# Fitting a nanobody to a mixed polar and nonpolar surface

How can a binder cover nonpolar side chains without stranding the charges beside them away from water? That is the problem posed by this site, made mostly of β-strands, on a sensory transduction regulator from *Desulfatibacillum*. All structures and binding outcomes here are computed predictions, with no measurements behind them.

Target sequence: MAGSWNCVRTRDLLEDLGVSIVKEDVSRGLLVASDEANAIINMVFDCDGEVLIMEQIVSVVPENNTEEFFKRVLQINREILYGAFAVDINARVLLFRATHPFDRLTKYMIESSLRGLEQAMGLFGTELARFHSAAG

Starting nanobody: QVQLQESGGGLVQPGGSLRLSCAASGSIIIIIAMGWYRQAPGKQRELVAAIYIDGSADYADSVKGRFTISRDNAKNTVYLQMNSLKPEDTAVYYCTAGELGARGPYWGQGTQVTVSS

In silico complex, binder last:
């Protein structure tokens, strides 16, 4: 089964990168992994299909100054390699999302996305958090 | 598979109250949002309420002040308290859940709410 094989491949690459598998649903092709010292906190790896999807909750979208928050997030996305911030369908949860084709998937492709999230949080995390504490 | 099971629907008089429950079961990874949609005959499905990971909520204008969404994260269960019910609230109410990743949203099978004298 292509999905099952892709999940085994992904698991092996994550283990080789030293990222801990914290939960797994093999029947749906899902892995949850963490490397908290490096900003990877319950990242979901969806292996079901031709594309690996990597996705992690970053925060909720602030209730105030939402337009300015989204503009800033889009600007920050120009600084992120191999991934981007995104929002859920209701635009209330900020996510980090990266996708990679399974065809010729490498450890480097996964690592680059993990590093990208880590660096983005290090450079911009505090700035984004201030949108939540900015009273009206 | 994630499965959503609604309960609490039924027949109620105008001005009455009902409490809907929806439990998510099965293999659950990370739920980022849960909520309720409704669909009356001949109408499009509409959002009623949604609740997010931080406990914040959205409501349709037509239900603000009358409906309250809440959740029990330990049970992966969402509740909709519906007060001051009106005939216009008559619909099938569907539970939804958004799961982190490419998958979703999940939908329950629906529970009928009928507000009639």
């Amino acid at each position: 089964m292509a999905g099952s094989w892709n999940c085994v491949r992904t698991r092996d690459l994550l283990e080789d990168l030293g990222v801990s598998i914290v939960k797994e649903d093999v029947s749906r092709g899902l892995l949850v992994a963490s490397d908290e010292a490096n900003a990877i906190i319950n990242m979901v790896f969806d292996c079901d299909g031709e594309v690996l999807i990597m996705e992690q909750i970053v925060s909720v979208v602030p209730e105030n100054n939402t337009e300015e928050f989204f503009k800033r997030v889009l600007q920050i996305n120009r600084e992120i390699l191999y991934g981007a911030f995104a929002v859920d369908i209701n635009a209330r949860v900020l996510l980090f999302r990266a996708t990679h084709p399974f065809d010729r998937l490498t450890k480097y492709m996964i690592e680059s996305s993990l590093r990208g999230l880590e660096q983005a949080m290090g450079l911009f995390g505090t700035e984004l958090a201030r949108f939540h504490s900015a009273a009206g | 598979q994630v499965q959503l099971q609604e309960s609490g629907g039924g027949l109620v008089q105008p001005g009455g109250s009902l409490r809907l429950s929806c439990a998510a079961s099965g293999s659950i990874i990370i739920i980022i949002a849960m909520g309720w949609y409704r669909q009356a005959p001949g109408k499009q499905r509409e959002l009623v309420a949604a609740i997010y990971i931080d406990g914040s909520a959205d409501y349709a204008d037509s239900v603000k002040g009358r409906f309250t969404i809440s959740r029990d994260n330990a049970k992966n269960t969402v509740y909709l308290q519906m007060n001051s019910l009106k005939p216009e609230d008559t619909a099938v109410y569907y539970c939804t859940a958004g799961e982190l990743g490419a998958r979703g949203p999940y939908w329950g099978q629906g529970t009928q709410v009928t507000v009639s004298s």

Numbering runs sequentially along each chain, not by an antibody scheme. Residues belong to the binder unless marked as the target's. Each round alters the reference, the best design so far, and swaps are kept only if they come out ahead.

## Round 1: I28V

In CDR1, I28 makes a backbone hydrogen bond to target K23. What does shortening it to valine do?

Prediction: Binding is essentially unchanged in the model. V28 keeps the bond, which needs no particular side chain.

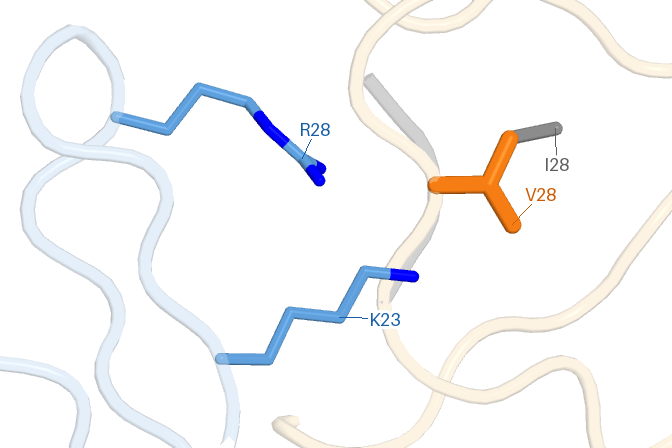
I28V near target K23 and R28, with the old side chain gray, the new one orange and target residues blue. Each close-up shows one of several predicted models, with close polar atoms joined by dashes; the discussion ignores those that don't recur across predictions.

## Round 2: G101L

G101 in CDR3 hydrogen-bonds through its backbone to target E55. How does leucine fare here?

Prediction: Predicted binding is stronger, and G101L joins the reference. L101 lies against target V44, D46, I53 and E55, probably filling space that glycine leaves empty.

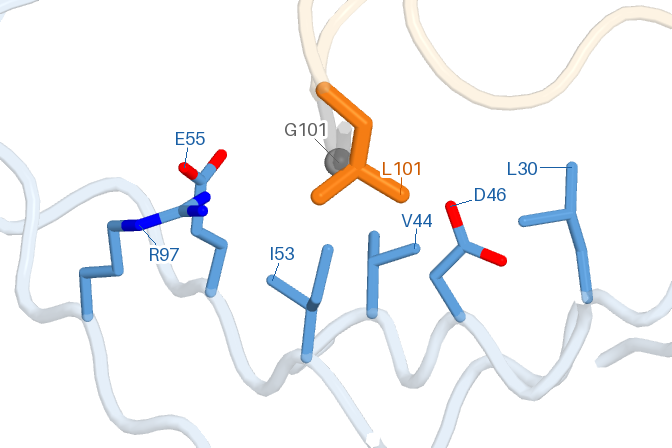
G101L among target L30, V44, D46, I53, E55 and R97.

## Round 3: I53V

The binder's I53, in CDR2, now only grazes target I57 and V93. What follows from trimming it to valine?

Prediction: The swap comes out behind in the prediction. V53 and I32 meet target I57, but Y52 loses target N90, which may contribute to the setback.

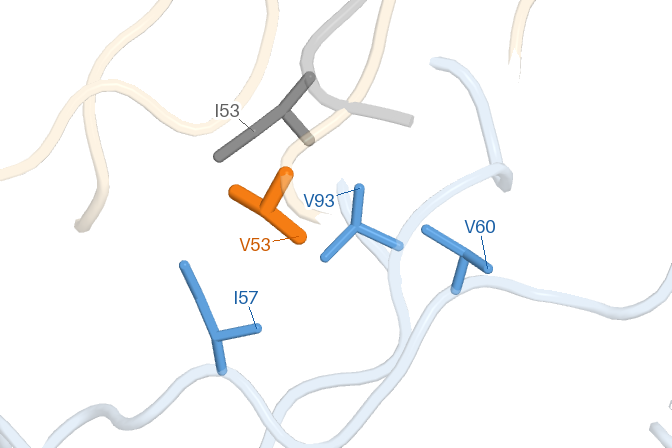
I53V beside target I57, V60 and V93.

## Round 4: Y52M, D54Y, D58N

In CDR2, Y52 contacts target N90 and R92, D54 touches target V60, and D58 forms a salt bridge with target R92. What if all three change?

Prediction: Modelled binding is much weaker. Y54 spans target I57, S59 and V60, but M52 retains only target R92, which N58 hardly reaches. Losing the salt bridge is a plausible cause, though no swap is isolated.

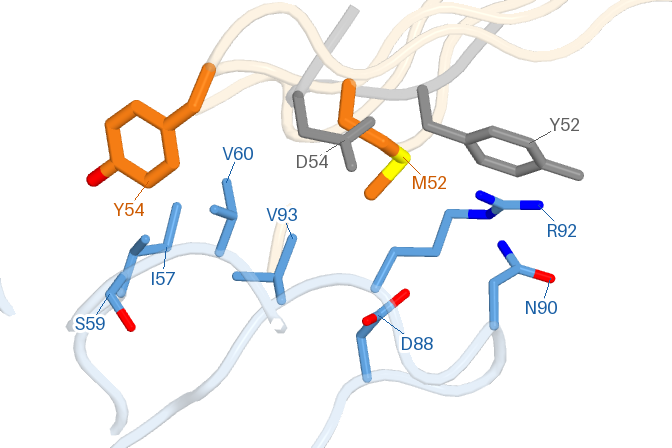
Y52M and D54Y with target I57, S59, V60, N90 and R92.

## Round 5: I29F, I32W, L100A

I29 rests on target L30, V32 and V44, I32 on target D88, and L100 on target V44, I57 and L95. What comes of enlarging the CDR1 pair while shrinking L100 in CDR3?

Prediction: The trio falls far behind in the prediction, and the binder cannot be placed reliably. Crowding or lost nonpolar contact could be responsible.

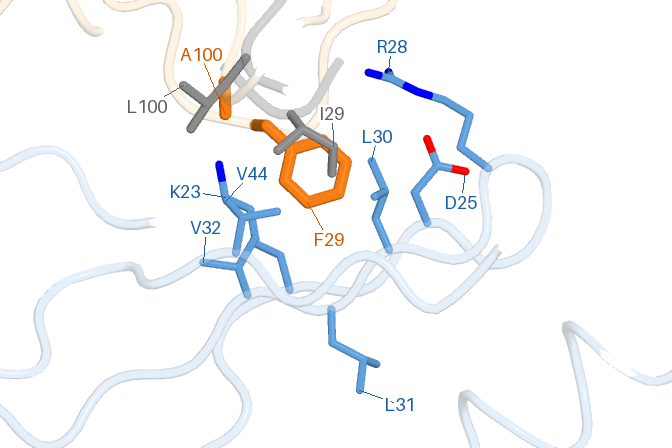
I29F and L100A with target K23, L30, V32 and V44.

## Round 6: I29L

I29 covers target L30, V32 and V44. Does its isomer leucine behave differently?

Prediction: The two designs come out level. L29 trades target V44 for K23 while keeping the other two contacts, apparently an even exchange.

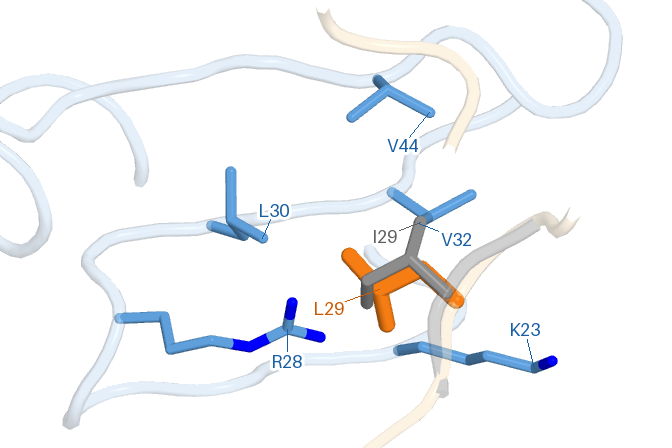
I29L beside target K23, L30, V32 and V44.

## Round 7: Y52R

Y52 leans on target N90 and R92. What does arginine do in its place?

Prediction: Expected binding hardly moves. R52 touches target A91 and R92, and S56 loses its hydrogen bond to the latter. New CDR1 contacts may offset that loss and the closeness of two positive charges.

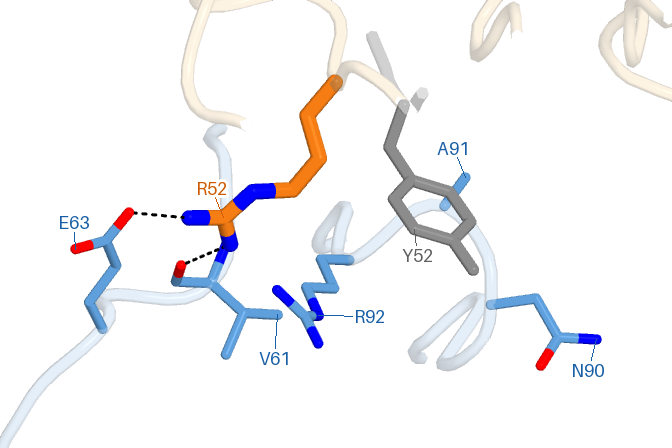
Y52R near target N90, A91 and R92.

## Round 8: L100W

L100 sits among target V44, I57 and L95. How does this nonpolar patch receive tryptophan?

Prediction: Predicted binding is far weaker, and no dependable arrangement emerges. The double ring is probably too bulky for the space leucine occupies.

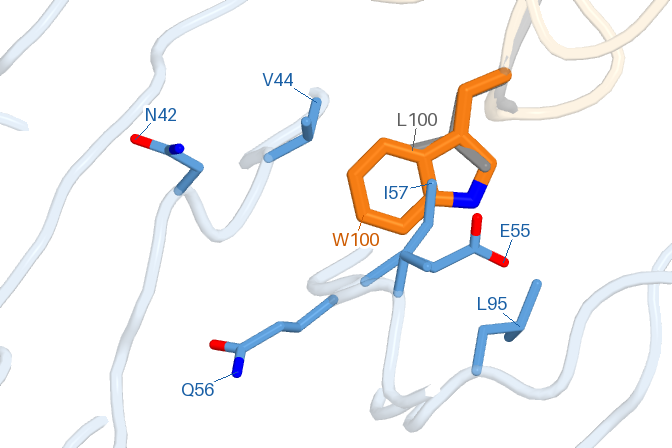
L100W with target V44, E55, I57 and L95.

## Round 9: I31F

I31 in CDR1 has no lasting contact with the target. Does phenylalanine there make a difference?

Prediction: I31F comes out ahead and is kept. F31 makes no steady contact either, but I28 now lies along target K23, E24 and D25, while S27 loses its hydrogen bonds to the target. The ring may act indirectly by reshaping the loop.

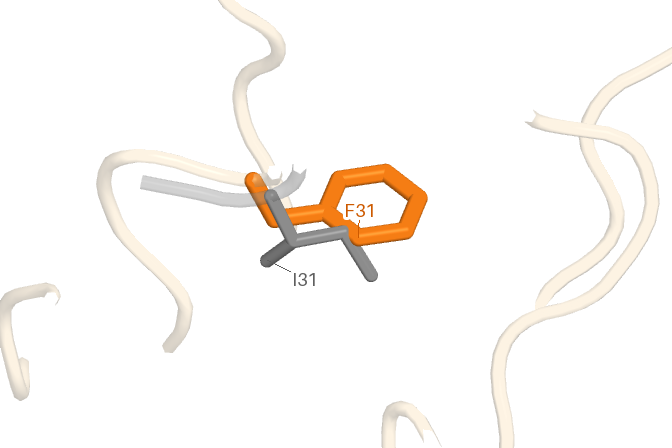
I31F, with no target residue near enough to draw.

## Round 10: Y52H, D58N, L100R

Y52 touches target N90 and R92, D58 pairs with that arginine, and L100 contacts target V44, E55 and I57. How do histidine, asparagine and arginine compare?

Prediction: They land far behind the reference, without a trustworthy pose. Burying a charge at position 100 or removing the salt bridge could each be costly, but their effects cannot be separated.

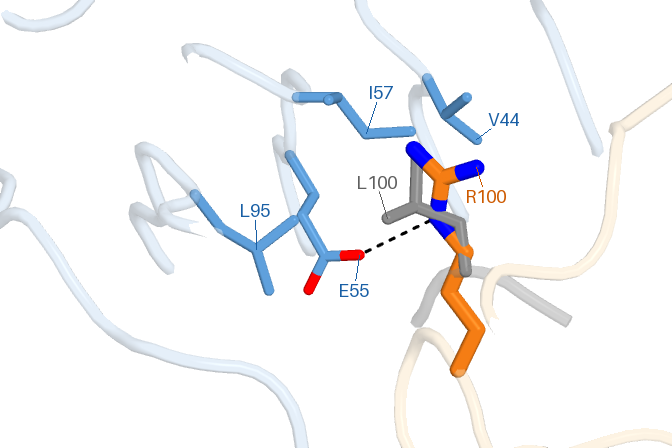
L100R amid target V44, E55, I57 and L95.

## Round 11: S27T, I53F, L101K

S27 in CDR1 skims target R28, binder I53 skims target I57 and V93, and L101 contacts target V44, D46, I53 and E55. What do these swaps achieve together?

Prediction: Computed binding is weaker, and the pose shifts. T27 has no steady partner, F53 spreads over target I57, S59, V60 and V93, and K101 forms salt bridges with target D46 and E55. These gains may not repay the cost of dehydrating lysine or of I28 losing its contacts.

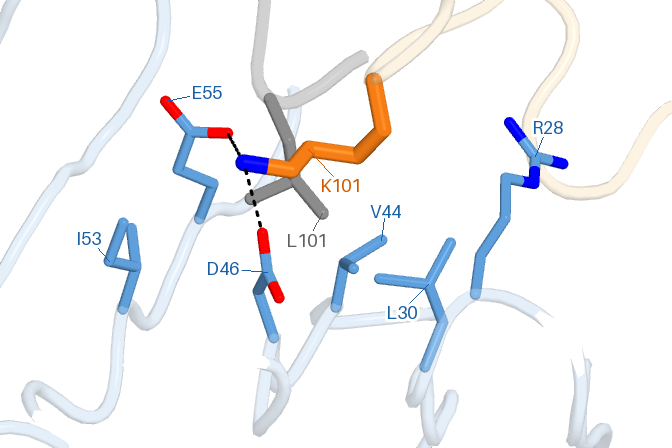
L101K near target L30, V44, D46 and E55.

## Round 12: R103E

R103 in CDR3 bridges to target D46, touches target L30 and hydrogen-bonds to the backbone of target R28. What happens when its charge is reversed?

Prediction: The design stays about even with the reference. E103 sits near the negative target D46, but relief of repulsion from target R28 may compensate.

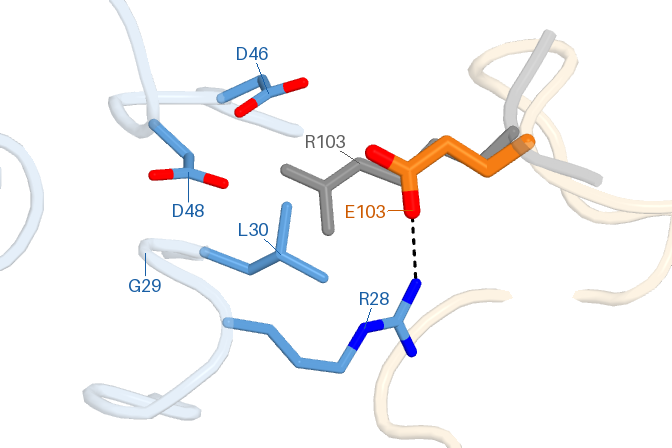
R103E with target R28, L30, D46 and D48.

## Round 13: I30V, I32V, G98L

In CDR1, I30 brushes target I57 and I32 contacts target D88, while G98 in CDR3 has no steady partner. What is the effect of two valines and a leucine?

Prediction: Modelled binding is stronger, so all three are carried forward. Their contacts are faint: V30 with target I57, V32 with target D88, and L98 with target I89 and N90. I28 also gains target V32, but the contacts do not clearly explain the improvement.

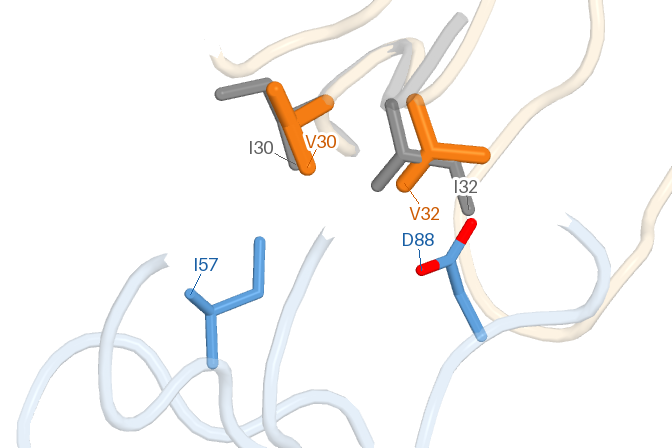
I32V and I30V beside target I57 and D88.

## Round 14: R103Q

R103 still engages target R28, L30 and D46. Where does neutral glutamine leave the design?

Prediction: It comes out behind. Q103 only grazes target I89, and CDR2 loses contacts with target N90 and V93. Since glutamate is tolerated in round 12, wider rearrangement seems a likelier cause than the lost salt bridge alone.

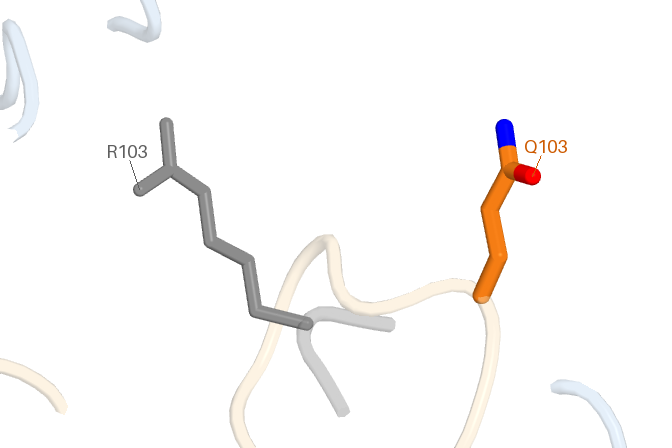
R103Q, with the old binder overlaid on the new pose and no target residue close enough to show.

## Round 15: I53V

Binder I53 now rests against target V93. How does valine fare in this setting?

Prediction: Predicted binding is about the same. V53 keeps that contact, and V30 settles against target I57. The contrast with round 3 suggests that this swap's cost depends on its surroundings.

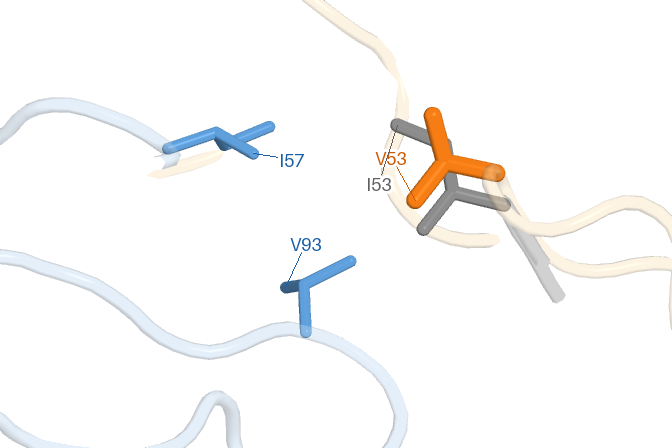
I53V next to target I57 and V93.

## Round 16: V32N

Binder V32 lightly touches target D88. What does asparagine, a hydrogen-bond donor, bring?

Prediction: Expected binding is much weaker, although N32 bonds to target D88 and contacts target I57. One hydrogen bond may not repay taking an amide out of water.

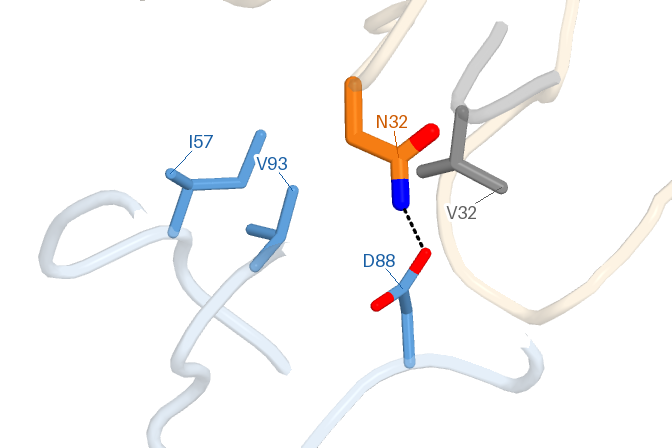
V32N with target I57, D88 and V93.

## Round 17: D58E

D58 forms a salt bridge with target R92. Does a longer acid change matters?

Prediction: Neither design pulls ahead. E58 keeps the bridge, suggesting that either length can reach.

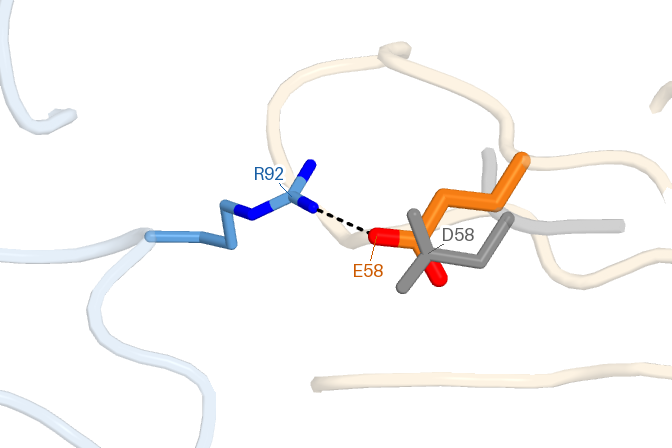
D58E beside target R92.

## What the target wants

The best design is the round 13 reference, carrying I30V, I31F, I32V, G98L and G101L. Its predicted binding is far stronger than the starting nanobody's, and its interface is modelled with moderate confidence.

Final sequence: QVQLQESGGGLVQPGGSLRLSCAASGSIIVFVAMGWYRQAPGKQRELVAAIYIDGSADYADSVKGRFTISRDNAKNTVYLQMNSLKPEDTAVYYCTALELLARGPYWGQGTQVTVSS

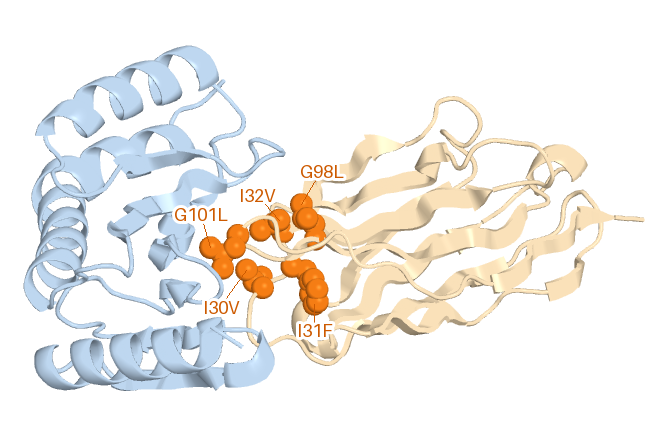
The final complex, with the target pale blue, the binder pale orange and changed side chains as orange spheres.

The predictions favor medium-sized nonpolar side chains in CDR3, with L100 and L101 covering target V44, I53 and I57. In CDR1, aliphatic residues at 28 and 29 extend that cover over target L30 and V32, while phenylalanine at 31 seems to help indirectly. V30, V32 and L98 are supported only as a set.

Around this core, the favored designs engage two target arginines. Target R92 meets Y52, D54, S56 and an acid at 58, while target R28 meets E99, R103 and Y106. Several of these partners are never tested alone.

The predictions disfavor tryptophan at 100, asparagine at 32 and glutamine at 103. Positive charge at 100 or 101 and loss of the acid at 58 also look risky, though that evidence comes only from combined swaps.